Researcher: Which surface of the target does this nanobody cover?

Modeller: It covers a patch of helix, loop and strand on HypA, a hydrogenase maturation factor from Actinomycetota, where hydrophobic side chains lie among charged ones. Every structure and binding outcome here is computed, and none is measured.

Researcher: The target sequence is: MHELALCRSIARIAEQHRAGRGVERVGVRLGALRQAVPEALERCWSVVTRGTGLAGSALVFEIVPLVVRCTACGSRTRLREVWLRCDACGSVDVDVVAGDEFVLTYLDLADDAGCAVDAGRAARPGGGH

The starting nanobody is: QVQLVESGGGSVQAGGSLRLSCAASGVTSNIYQMGWFRQAPGKQREFVAAIMVRSGSTYYADSVKGRFTITRDNAKNTMYLQMDSLKPEDTAVYYCNATSLSVFEPAKKYWGQGTQVTVSS

Numbering is sequential along each chain, not by an antibody scheme. Does Y59R make this nanobody a weaker binder?

Modeller: No, a stronger one in the prediction. In CDR2, Arg59 rests against target Trp83 as the tyrosine did. Arginine can stack on aromatic rings, but it also sits near the like charge of target Arg85, and binder Phe47 leaves Trp83, so the contacts don't clearly explain the gain. The swap enters the template, the best design so far, on which each round builds.

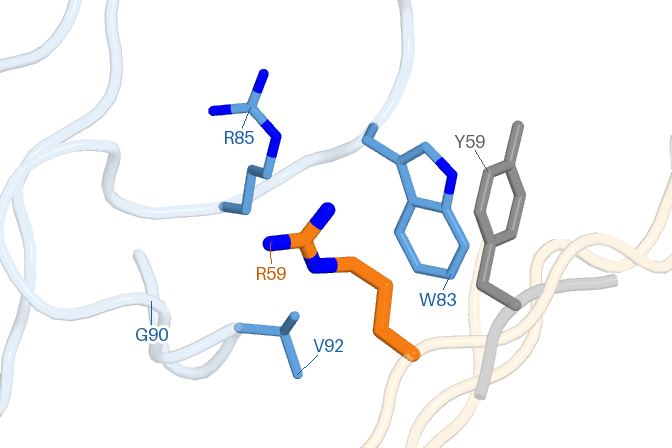
Y59R beside target Trp83 and Arg85, with the old side chain gray, the new one orange and target residues blue. The close-ups each come from a single predicted structure, whose polar contacts are dashed; the discussion ignores those that don't recur across predictions.

Researcher: Tell me what L101Q does to affinity.

Modeller: It lowers predicted affinity sharply. Leu101 in CDR3 lies against target Leu33 and Arg34, whereas the glutamine variant has no reliable placement. A polar amide probably suits that greasy spot poorly. The template keeps leucine.

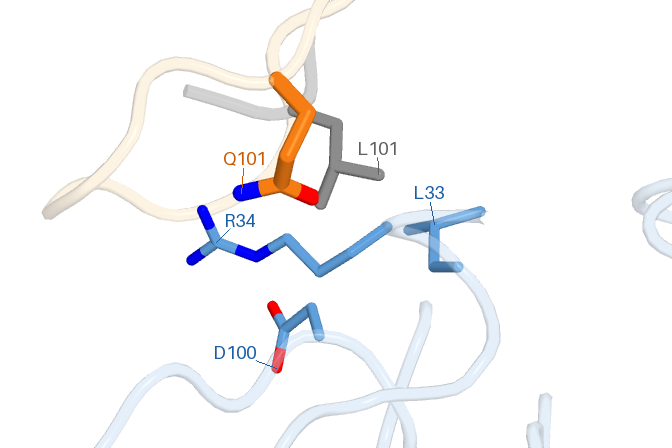
L101Q near target Leu33, Arg34 and Asp100.

Researcher: Is V103M a gain-of-affinity swap?

Modeller: No, modelled affinity is about unchanged. Val103 in CDR3 touches target Phe102. The longer methionine keeps that contact and reaches target Leu6 too, without evident benefit, so valine stays.

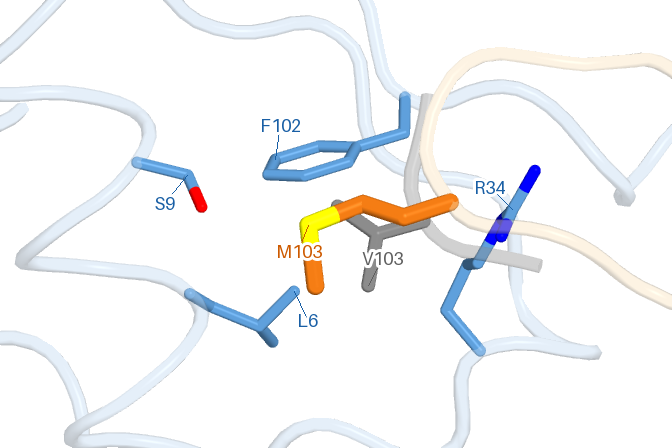
V103M with target Leu6 and Phe102.

Researcher: Is Q33M tolerated without loss of affinity?

Modeller: Yes, with predicted affinity about the same. Gln33 in CDR1 contacts target Trp83 and Leu84 and hydrogen-bonds to the Leu84 backbone. Methionine keeps the packing but loses the bond, while binder Arg59 gains a salt bridge to target Glu81, perhaps compensating. The template is unchanged.

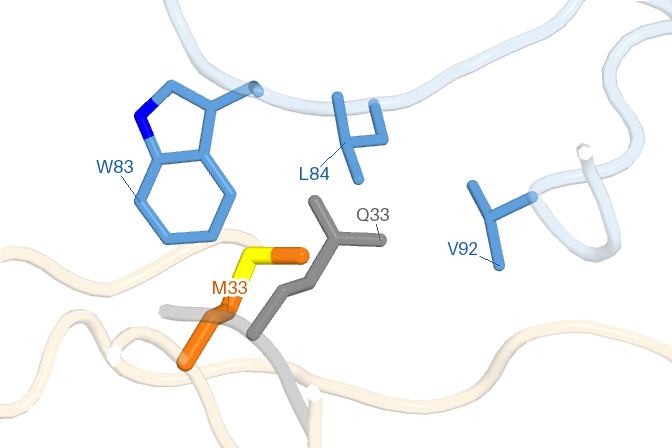
Q33M beside target Trp83 and Leu84.

Researcher: Do R54S and L101I together make it a weaker binder?

Modeller: Yes, weaker by prediction. Arg54 in CDR2 only grazes target Gln35, and serine makes no lasting contact. Binder Ile101 retains target Leu33 but loses Arg34. Nearby, binder Val103 and Lys109 gain contacts, but Phe104 loses target Ile13 and Phe102, and binder Ala107 loses its hydrogen bond to target Asp100. Isoleucine's branching may shift CDR3, though neither swap is isolated. Both are dropped.

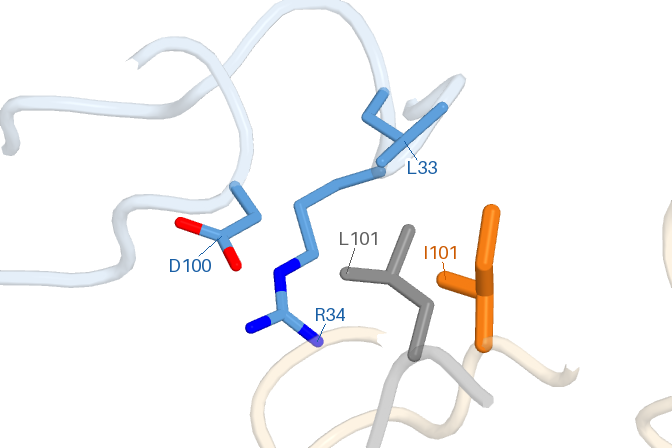
L101I near target Leu33, Arg34 and Asp100.

Researcher: Tell me what L101W with F104L does to affinity.

Modeller: The pair raises computed affinity. Binder Trp101 keeps target Leu33 and trades Arg34 for Val82 and Leu84, its broad ring apparently spanning a hydrophobic patch. Also in CDR3, Phe104 lies on target Ser9, Ile10, Ile13 and Phe102, while its replacement settles on Ala5 and Leu6. Among other shifts, binder Val103 gains target His2 and a backbone hydrogen bond to Arg34, and binder Tyr32 releases target Leu33 and Val82. Both swaps join the template.

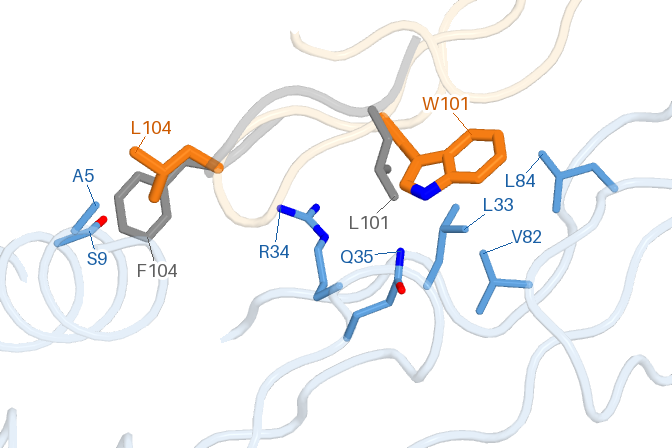
L101W and F104L near target Ala5, Leu33, Val82 and Leu84, with the old binder laid onto the new pose.

Researcher: Does L104Y bring a gain in affinity?

Modeller: No, it reduces predicted affinity. Tyrosine keeps target Ala5 but loses Leu6, suggesting that a rigid ring with a polar tip fits this helix less well. Leucine stays.

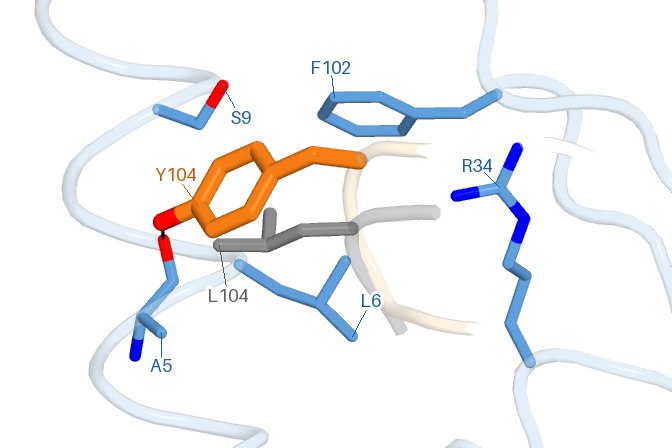
L104Y beside target Ala5 and Leu6.

Researcher: Is the reversal W101L tolerated without loss?

Modeller: No, modelled affinity is lost. Leucine returns to target Leu33 and Arg34, giving up Val82 and Leu84. Binder Tyr32 recovers contacts, while Phe47, Val103 and Leu104 shed some. This round isolates the tryptophan's contribution, plausibly its longer reach, and the template retains it.

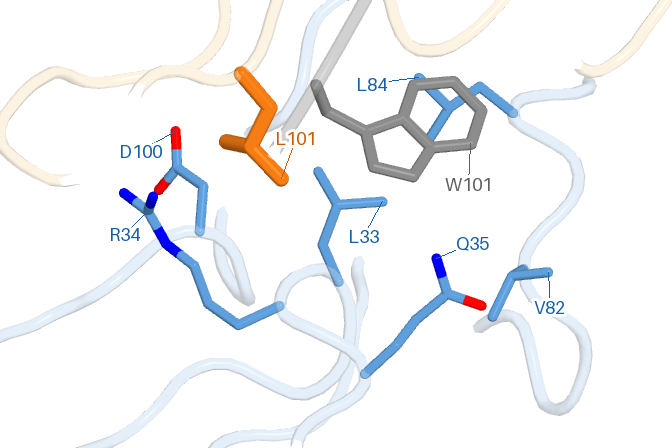
W101L among target Leu33, Arg34, Val82 and Leu84.

Researcher: Do S102D and K109Y weaken binding?

Modeller: Yes, predicted binding is far weaker. In the template's CDR3, Ser102 brushes target Arg34, while binder Lys109 forms salt bridges with target Asp93 and Asp95 and hydrogen-bonds to the Val94 backbone. The variant cannot be placed with confidence. Removing a positive charge from that acidic stretch is a plausible cause, but the added aspartate may matter too. Neither is kept.

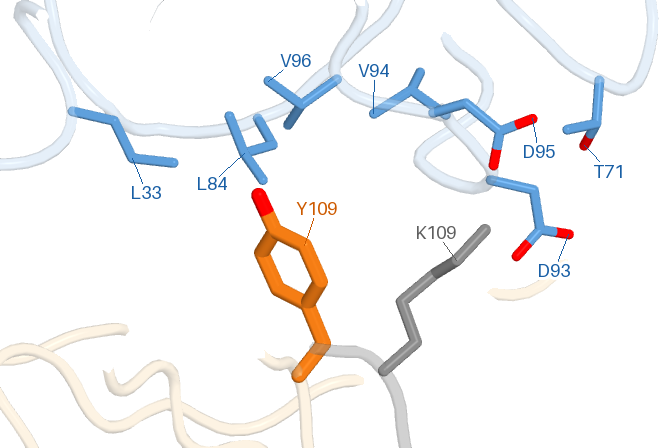
K109Y near target Asp93, Val94 and Asp95.

Researcher: Tell me what A50L plus L104D does to affinity.

Modeller: It lowers expected affinity greatly. Ala50 in CDR2 touches target Val92, and binder Leu104 covers target Ala5 and Leu6. No dependable arrangement emerges after the swaps. Leucine might crowd the alanine's space, or aspartate might put charge against a nonpolar surface. The template stands.

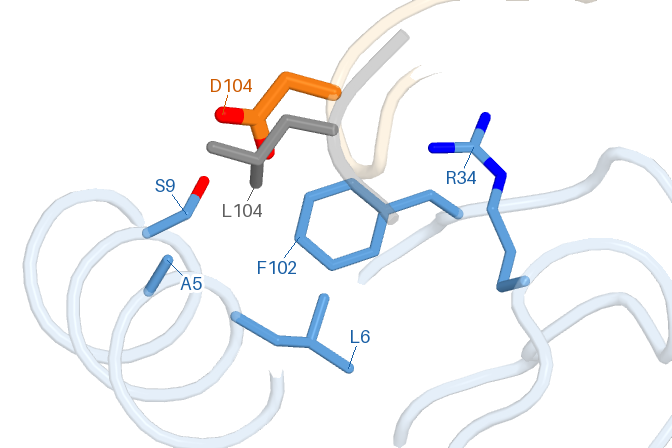
L104D near target Ala5 and Leu6, with the variant laid onto the earlier design's pose.

Researcher: Are M52L and A107Q a gain-of-affinity pair?

Modeller: No, they reduce computed affinity steeply. Met52 in CDR2 leans on target Trp83, and Ala107 in CDR3 bonds through its backbone to target Asp100. Glutamine may be too bulky for that close approach, but the variant's position is too uncertain to show this or to clear the leucine. Both are discarded.

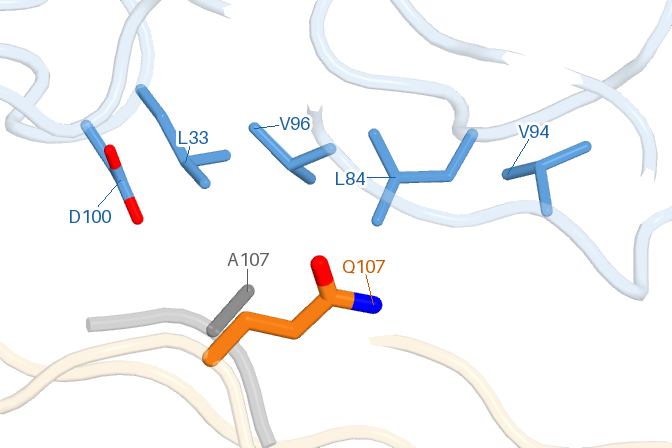
A107Q near target Val96 and Asp100.

Researcher: Are M52N and R59F tolerated without loss of affinity?

Modeller: Yes, and predicted affinity even improves greatly. Binder Asn52 touches target Trp83 as methionine did. Binder Phe59 keeps target Trp83 and Gly90 and now lies against Arg85, where arginine brought like charges together. Replacing that repulsion with an aromatic face could explain the gain, although the swaps can't be credited separately. Both enter the template.

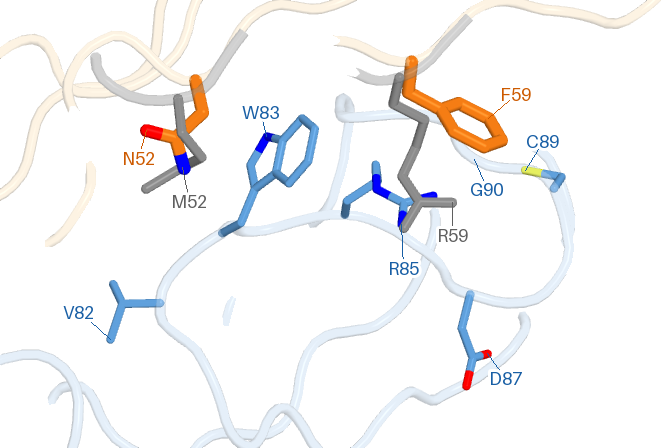
M52N and R59F with target Trp83, Arg85 and Gly90.

Researcher: On this template, does V103M make a weaker binder?

Modeller: No, a stronger one, as modelled. Methionine preserves valine's contacts with target His2 and Leu6 and the backbone hydrogen bond to Arg34, then adds Glu3 and Ala36. The same swap made little difference when it faced target Phe102, so its length seems useful in these changed surroundings. It is carried forward.

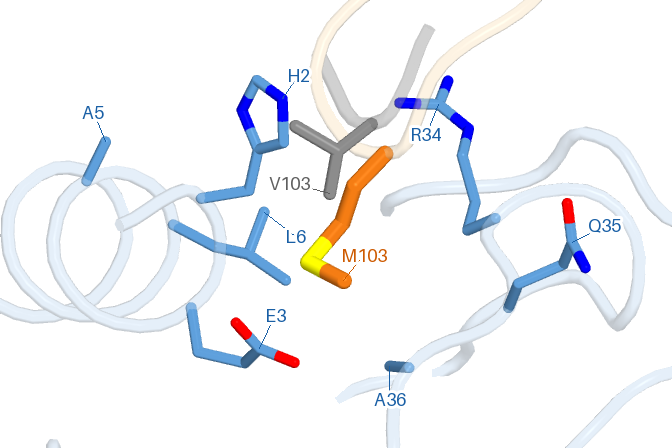
V103M among target His2, Glu3, Leu6 and Ala36.

Researcher: Tell me what Q33S with L104Y does to affinity.

Modeller: It lowers predicted affinity by a wide margin. Binder Ser33 hydrogen-bonds to target Trp83 but forfeits glutamine's packing against Trp83 and Leu84 and its bond to the Leu84 backbone. Binder Tyr104 again loses target Leu6. Contacts shift around binder Tyr32 and Trp101, and Met103 loses target Glu3 and Ala36. Tyrosine was already unfavorable alone, and the short serine may add to the cost. Neither stays.

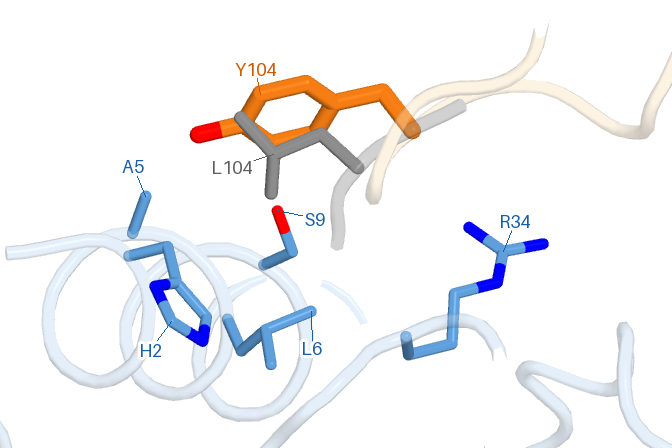
L104Y near target His2, Ala5 and Leu6.

Researcher: Do N52F and W101V give a gain in affinity?

Modeller: No, they reduce modelled affinity. Binder Phe52 still meets target Trp83, though binder Gln33 loses its contact there. Binder Val101 holds target Leu33 but falls short of Val82 and Leu84, while binder Tyr32 takes up Val82. The lost reach fits the earlier leucine result, though phenylalanine may contribute. The template is unchanged.

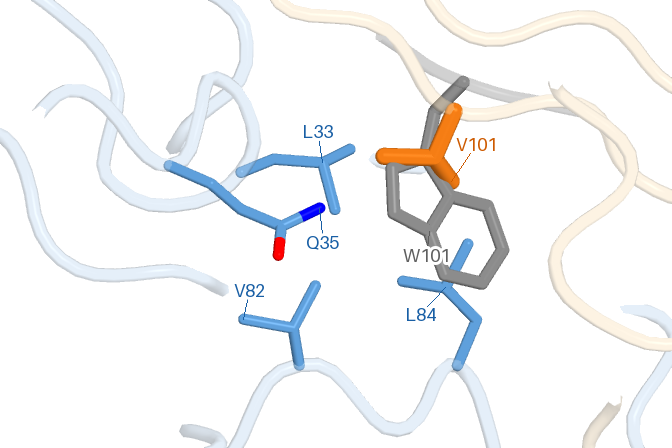
W101V with target Leu33, Val82 and Leu84.

Researcher: Which design is best overall?

Modeller: The one carrying M52N, Y59F, L101W, V103M and F104L. It has a confidently modelled interface and is predicted to bind far better than the start.

Its sequence is: QVQLVESGGGSVQAGGSLRLSCAASGVTSNIYQMGWFRQAPGKQREFVAAINVRSGSTFYADSVKGRFTITRDNAKNTMYLQMDSLKPEDTAVYYCNATSWSMLEPAKKYWGQGTQVTVSS

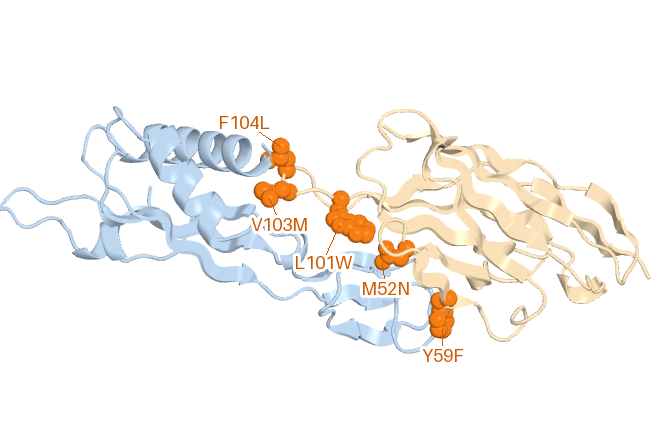
The whole final complex, with the target pale blue, the binder pale orange and side chains that differ from the start as orange spheres.

Researcher: What does this target want from a binder?

Modeller: The predictions favor hydrophobic CDR3 side chains of particular shapes: a broad tryptophan at 101 across target Leu33, Val82 and Leu84, with a flexible methionine at 103 and leucine at 104 against the target's N-terminal helix. Binder Lys109 supplies positive charge for target Asp93 and Asp95, and the binder's small Ala107 bonds to target Asp100.

Along the target loop from Trp83 to Val92, they favor the binder's Asn52 and uncharged, aromatic Phe59 as a pair, with a long side chain such as glutamine or methionine at 33. Binder Ala50 and framework Phe37, Phe47 and Trp111 cover target Gly90 through Asp93.

They disfavor smaller or polar side chains at binder position 101 and tyrosine at 104. Aspartate at 102 or 104, serine at 33, extra bulk at 50 or 107 and loss of Lys109 also look worth avoiding, though that evidence comes only from paired swaps.